# Substitutions in a nanobody modelled against a Sphingobacterium glycosyltransferase

The target is a Sphingobacterium glycosyltransferase involved in cell wall biosynthesis.

Target sequence: MSMKLSIITVNLNDKKGLDATITSVINQTFQQFEYIVVDGLSNDGSLSLLESCSRINNWISEKDKGVYDAMNKGINMASGEYLLFLNSGDFLNTEHTLKNIVPHLLNTDIIYGDLIFDDQKHPHVYRYPDKLTVEFLFEASLGHPATFIRRDLFKQVGNYDTNYKIISDWVFFLRCILKECATTKHIDQIISVFDTNGMSSDPNNSNKITNERFHFLSNEFPLFYEEHLTHKANKQALTRIKSSKGFRLLKKLGVKKFQ

Starting nanobody, numbered sequentially along the chain: EVQLLESGGGEVQPGGSLRLSCAASGFTYDFYNDSWYRQAPGKQREWVSVIRFGGKTYYAESVKGRFTISRDNAKNTLYLQMSSLRAEDTAVYYCVRGVPSYHSRPGGFRAYWGQGTLVTVKP

Computed backbone of the complex, before any changes:
């Protein structure tokens, strides 16, 4: 297979989001990629979009056991050297996005760009760090719809772990980067627009995220997680001290220890 | 406990300059993307500029070469130096601190917004 890129879209009962995602993929000026759609047996008219779109190289519609199960089906269908997951509701930033990024898809296991987060009132650009640290990775994930993953990593690490219902992409990145020493590279490009409405405000998801994160870090990185918690507590204490009136007064007076 | 306080807005003649400031407090996380946004009366809010962790800066095309974003980590203050101001720059300017998160959506994100400061460029 000589194909550089496979784009995988997963969908479940989000016809409007699916249409936006497909439209952004079809409108790319660069078209030398495999496009795969995994539908979770939608009943909202999504199948009509899939049936009418000849650009999609392969699609299936069948029941799945959650978003990561659907992504794993897409991985098994894909033949590209690099995979991009662009799920329903997320879309590529501009018509030139793939043209500008594809030349960078070589020699590196995980290539990540930046995102626009759109909450319908306050779209925000988040630009990821050029250098990844344990501190960053323990507190944040890479932008999954802005991250190109070398397909062979899934053979080395395994597919997405479906025991994690919410954070399995983060779990996969930590296993790749921290355990398997996967190489990473940041590209200063906005890849995709990510709709944050709904999920970020659901308190039930917040509790489940916290439980999944704790379970994963405690089991797979116990010593690093303990050190991270100590470091975080120390930084919080220092921030409280430095924001106190007494500290700020002594700093303004030029006392050496309070610089 | 987190707070963003803007200052420096006001009236200015075309071609003039202003410097906006945004004092941040209560933040303990290091990986900020600090941004300026603006909203003209009756228009959608638009991105102006960002300075990311590590100091690299980006600008909207409409302000490139005229505006400079900077951050003073010792003062925990974000700045926007505006020069060669035009009537179309009239807007409420907001500072925004973007903080990444481990929430389930890939690239989790939380934004904290200031109250805004008005910049008026007289016609």
């Amino acid at each position: 297979m000589s194909m550089k890129l496979s784009i995988i879209t997963v969908n479940l009962n989000d016809k409007k989001g699916l249409d936006a995602t497909i439209t952004s993929v079809i409108n790319q000026t660069f078209q030398q990629f495999e496009y795969i759609v995994v539908d979770g047996l939608s009943n909202d008219g999504s199948l009509s979009l899939l049936e009418s779109c000849s650009r999609i190289n392969n699609w299936i519609s069948e029941k799945d056991k959650g978003v990561y199960d659907a992504m794993n089906k897409g991985i098994n269908m894909a033949s590209g050297e690099y995979l991009l997951f662009l799920n329903s509701g997320d879309f590529l930033n501009t018509e030139h996005t793939l043209k500008n990024i594809v030349p960078h898809l070589l020699n590196t296991d995980i290539i990540y760009g930046d995102l626009i987060f759109d909450d319908q009132k306050h779209p925000h650009v988040y630009r990821y760090p050029d250098k990844l640290t344990v501190e960053f990775l323990f507190e944040a994930s890479l932008g999954h719809p802005a991250t190109f993953i070398r397909r062979d990593l899934f053979k080395q690490v395994g597919n997405y772990d479906t025991n994690y219902k919410i954070i399995s992409d983060w779990v996969f990145f930590l296993r790749c980067i921290l355990k398997e020493c996967a190489t990473t590279k940041h590209i200063d490009q906005i890849i995709s627009v990510f709709d944050t409405n709904g999920m970020s405000s659901d308190p039930n998801n917040s509790n489940k995220i916290t439980n999944e994160r704790f379970h994963f870090l405690s089991n797979e990185f116990p010593l690093f997680y303990e050190e991270h918690l100590t470091h975080k507590a120390n930084k919080q204490a220092l921030t409280r001290i430095k924001s106190s009136k007494g500290f700020r007064l002594l700093k303004k007076l030029g006392v050496k220890k309070f610089q | 406990e987190v707070q963003l306080l803007e200052s420096g807005g006001g009236e200015v003649q075309p071609g003039g300059s202003l410097r906006l400031s945004c004092a941040a407090s209560g933040f303990t996380y290091d990986f900020y993307n600090d941004s300026w946004y603006r909203q003209a009366p009756g228009k959608q809010r638009e991105w102006v500029s960002v300075i990311r962790f590590g100091g690299k800066t980006y600008y909207a095309e409409s302000v490139k070469g005229r505006f400079t974003i900077s951050r003073d980590n010792a003062k925990n203050t974000l700045y926007l130096q505006m020069s060669s101001l035009r009537a179309e720059d009239t807007a409420v300017y907001y500072c925004v601190r973007g903080v990444p998160s481990y929430h389930s959506r890939p690239g989790g994100f939380r934004a904290y917004w200031g109250q805004g400061t008005l910049v008026t460029v007289k016609p």

All structures, and all gains, losses and neutral effects described here, are computed rather than measured.

## 1. P100Y/S104M/G108V

The CDR3 mutant P100Y/S104M/G108V comes out behind the starting design in the prediction. Originally, P100 rests against target Y126 and A140, S104 meets target I166, and G108 grazes target F117. All three replacements are larger and may crowd the loop, but the mutant cannot be placed reliably. The starting design remains the baseline.

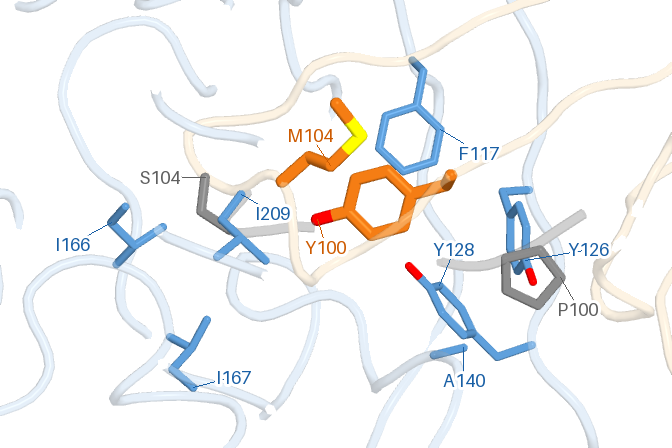
S104M and P100Y, with old side chains in gray, new ones in orange, and target residues including Y126, A140 and I166 in blue. Here and below, any dashes link polar atoms that lie close in one sampled model; the text goes by what most predictions agree on, which may be fewer bonds.

## 2. G98V

G98V, in CDR3, is predicted to boost binding greatly. Glycine hardly reaches target Y126, whereas valine packs against target F117 and H124, probably filling space beside their rings with a compact nonpolar group. The pose shifts: binder P106 gains target I166, binder F109 trades target H124 for L115, and binder H103 loosens from target I209. This mutant becomes the baseline.

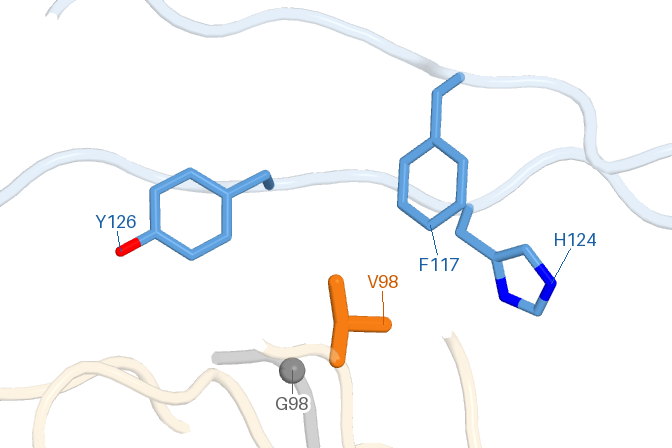
G98V beside target F117, H124 and Y126.

## 3. N33R/Y102V

With N33R/Y102V, the modelled interface deteriorates sharply. In the baseline, CDR1 residue N33 lies against target Y126 and R127 and hydrogen-bonds to the latter's backbone. CDR3 residue Y102 packs among target E139, A140, I209 and R213, hydrogen-bonding to target W170 and the backbone of A140 and S141. Arginine may be too long, or repelled by target R127, but the mutant's pose is uncertain and neither substitution is isolated. Both are dropped.

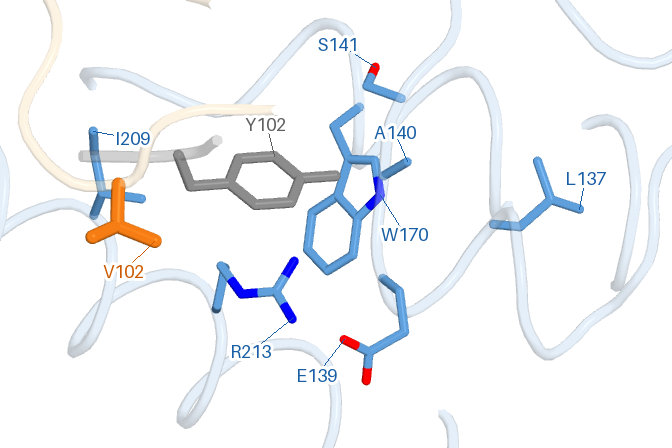
Y102V laid onto the earlier pose, near target E139, W170, I209 and R213.

## 4. Y58A/G107S

The predicted effect of Y58A/G107S is strongly negative, and the baseline stands. In CDR2, alanine removes a ring that packs against target R127 and D188 and hydrogen-bonds to the latter. In CDR3, serine adds only glancing contacts along target L142 to H144. The missing ring is a plausible cause, although the loop may also need glycine's flexibility.

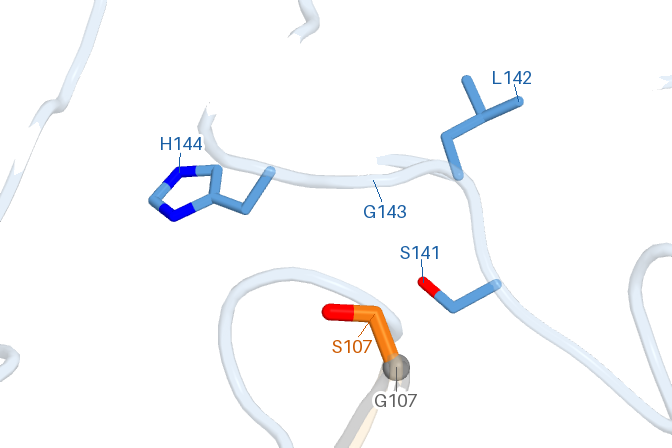
G107S alongside target S141, L142, G143 and H144.

## 5. Y29V/D30K/H103Y

Y29V/D30K/H103Y leaves the prediction essentially unchanged and is not retained. In CDR1, K30 replaces a like-charge pairing near target E135 with a salt bridge, but gives up the bridge to target K235. V29 loses tyrosine's packing and hydrogen bond at target E139. In CDR3, position 103 stays peripheral, and R105 loses its salt bridge to target D90. These gains and losses may cancel.

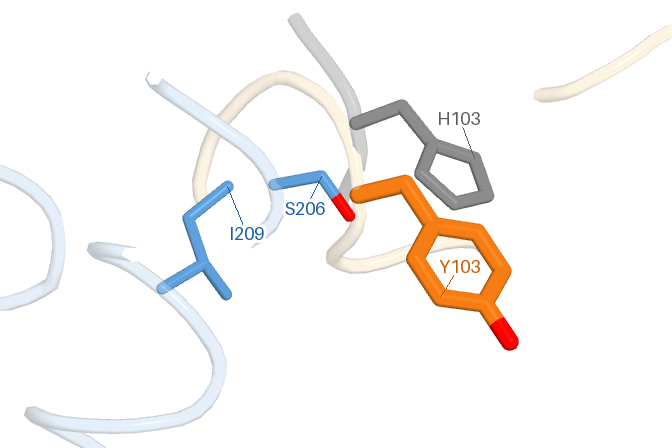
H103Y near target S206 and I209.

## 6. Y102I

Y102I is neutral in the prediction, so the baseline keeps its tyrosine. Isoleucine forfeits the hydrogen bonds but still packs against target E139, A140, I209 and R213, and now against target W170 as well. Nonpolar contact seems able to stand in for tyrosine's polar interactions here.

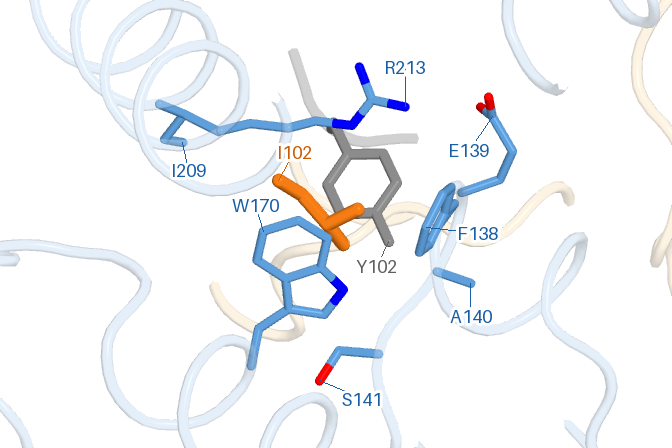
Y102I, with the old binder laid onto the new pose, among target E139, W170, I209 and R213.

## 7. R52N/Y102I

R52N/Y102I comes out ahead in the prediction and becomes the baseline. In CDR2, asparagine preserves arginine's packing against target R127 and its hydrogen bond to the target Y128 backbone, but loses the salt bridge to target D130 and the hydrogen bond to target H186. I102 now only brushes target E139, I209 and R213, while binder P106 gains target W170.

Because Y102I alone is neutral, the benefit points to R52N, at least in this pairing. Removing a positive charge beside target R127 may outweigh the lost contacts.

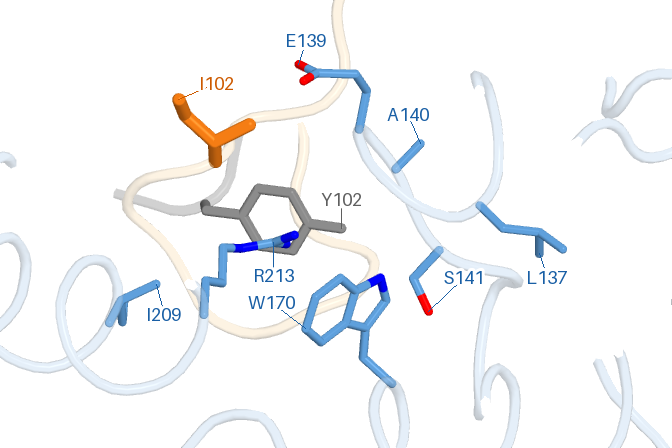
Y102I with target E139, A140, W170, I209 and R213.

## 8. N52Y/Y58W/R110S

N52Y/Y58W/R110S is expected to hurt considerably and is not kept. Y52 still meets target R127 but lacks the hydrogen bond to the target Y128 backbone. W58 retains only packing against target D188, and S110, in CDR3, loses a faint contact with target F117. Two enlarged CDR2 side chains may compete for room, though their separate effects are unknown.

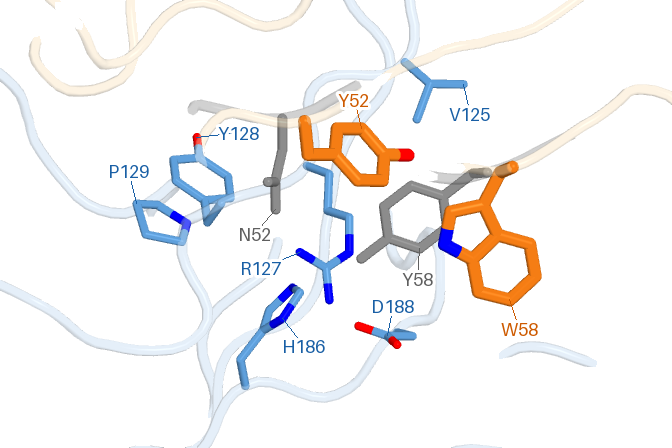
N52Y and Y58W facing target R127, Y128 and D188.

## 9. H103E

H103E makes no appreciable difference to the prediction, and the baseline is unchanged. Histidine and glutamate both skim target S206 and I209, suggesting that this CDR3 position contributes little in this pose. Packing against target W170 passes from binder P106 to binder I102.

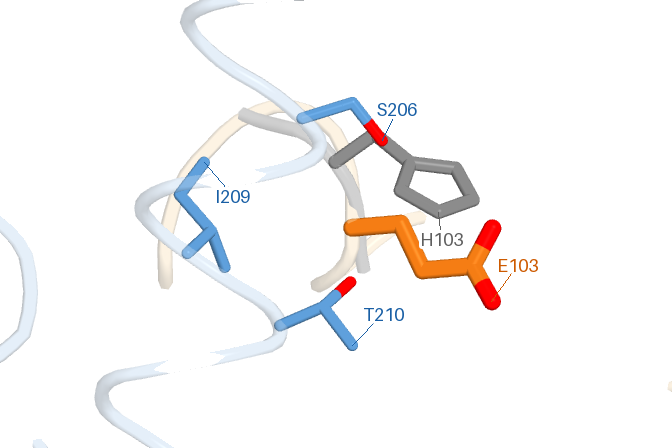
H103E next to target S206, I209 and T210.

## 10. Y58W/H103E/S104F

The modelled interface improves with Y58W/H103E/S104F, and all three substitutions enter the baseline. With N52 present, W58 keeps tyrosine's packing against target R127 and D188 and a hydrogen bond to the latter. E103, previously a marginal position, forms a salt bridge with target R213. F104 has no consistent partner, whereas serine lightly touches target M199 and I209.

The pose also shifts. Binder S101 and I102 hydrogen-bond to the target E139 backbone, binder T28 reaches target Q236, and binder P106 leaves target I167 and W170. As H103E alone is neutral, the gain appears to need at least one of its companions.

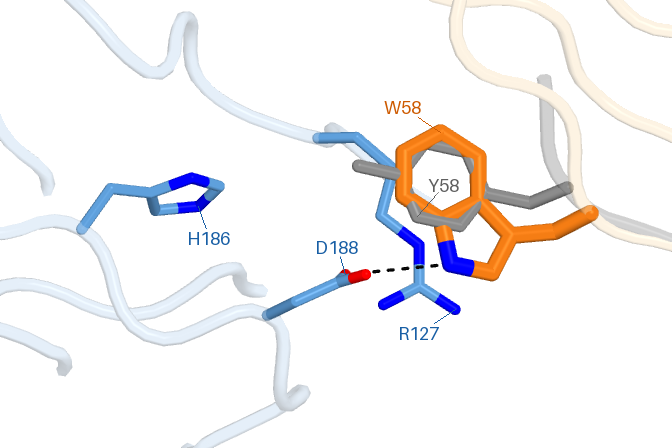
Y58W beside target R127, H186 and D188.

## 11. I102G/R105G/F109V

The CDR3 mutant I102G/R105G/F109V comes out level in the prediction and is not carried forward. G102 keeps the backbone hydrogen bond to target E139 but sheds packing against target I167, W170 and R213. G105 loses a salt bridge to target D169 and hydrogen bonds to target S141 and I166. V109 holds target F117 and Y126 while releasing L115 and F194. Framework residues Y37 and V50 gain contacts around target H124 and V125, but the contacts do not fully explain such tolerance.

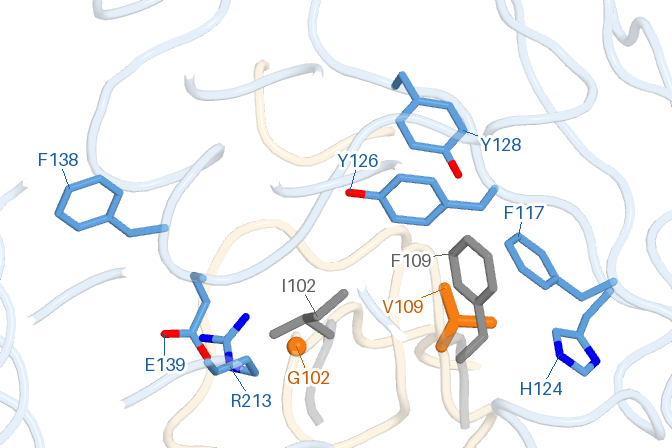
I102G and F109V with target F117, Y126, E139 and R213.

## 12. S101G

S101G, in CDR3, is expected neither to help nor to hurt, and the baseline stays. Serine's hydrogen bond to the target E139 backbone gives way to a light touch on target E139 and A140. The bond seems dispensable, perhaps offset by new packing of binder W47 against target V125 and binder E103 against target I209.

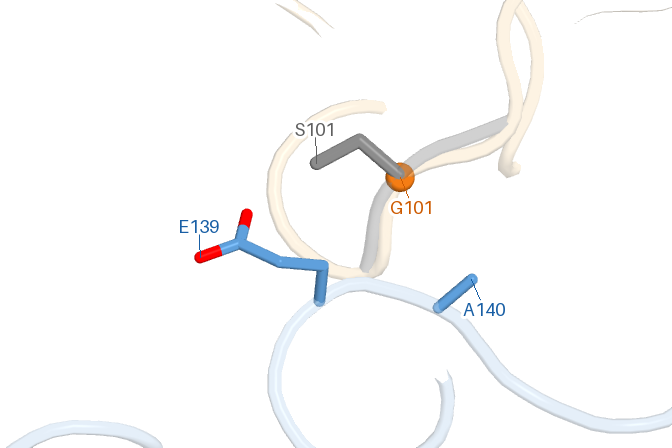
S101G near target E139 and A140.

## 13. N33Y/P100W

N33Y/P100W is predicted to diminish binding severely and is discarded. Y33 keeps target Y126 but loses its packing and hydrogen bond at target R127. W100 also keeps target Y126, exchanging target A140 for Y128 and F136. Binder F31 and W58 lose their hydrogen bonds to target Y126 and D188, respectively, suggesting that the added bulk disturbs neighbouring contacts.

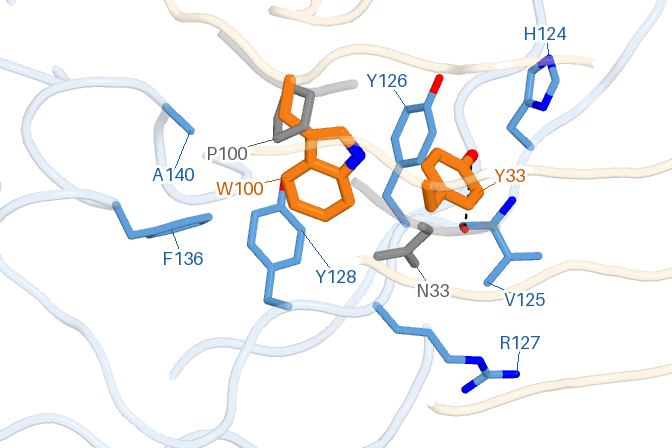
P100W and N33Y around target Y126, R127, Y128 and F136.

## 14. N33Y

N33Y alone falls far behind the baseline in the prediction and is not adopted. Like asparagine, tyrosine packs against target Y126 and R127 and bonds to the latter's backbone, so its own contacts do not explain the drop. The ring may instead displace other residues: binder N52 loses target R127, binder K56 its salt bridge to target D130, and binder S101 its bond to target E139.

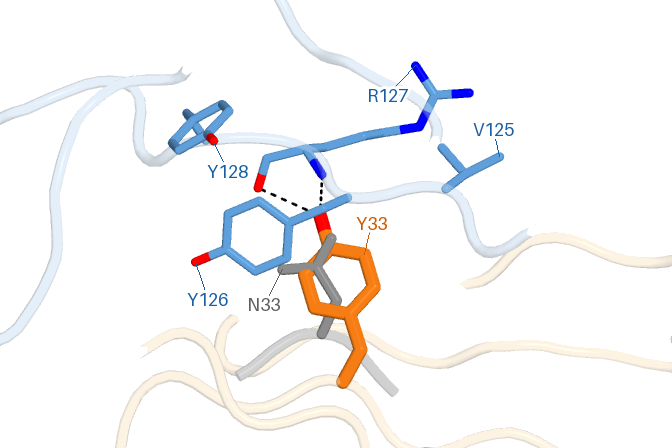
N33Y against target V125, Y126, R127 and Y128.

## What the predictions favor

The best design is mutant 10, which carries R52N/Y58W/G98V/Y102I/H103E/S104F relative to the start. It comes out far ahead of the start in the prediction, with a confidently modelled interface.

Final sequence: EVQLLESGGGEVQPGGSLRLSCAASGFTYDFYNDSWYRQAPGKQREWVSVINFGGKTWYAESVKGRFTISRDNAKNTLYLQMSSLRAEDTAVYYCVRVVPSIEFRPGGFRAYWGQGTLVTVKP

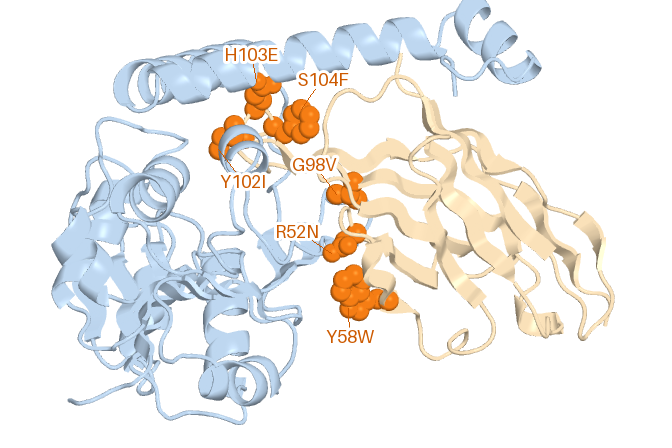
The final complex, with the target in pale blue, the binder in pale orange, and side chains that differ from the start as orange spheres.

The predictions favor a binder fitted closely to target F117 and the target stretch from H122 to Y128. The clearest gain comes from a compact hydrophobic side chain, valine, at binder position 98. Around target R127 and D188, they favor small, neutral asparagines at binder positions 33 and 52 and an aromatic hydrogen-bond donor at 58. Binder F31 and framework residues Y37, R45 and W113 also line this stretch, although they are never varied.

Near target E139 and R213, the requirements look looser. Binder position 102 accepts tyrosine or isoleucine, glutamate at 103 can pair with target R213, and smaller residues at 101, 102, 105 and 109 are tolerated in the final background. The changes to avoid are tyrosine at binder position 33 and, on the weaker evidence of combined substitutions, arginine at 33, large rings at 52 or 100, and loss of the ring at 58.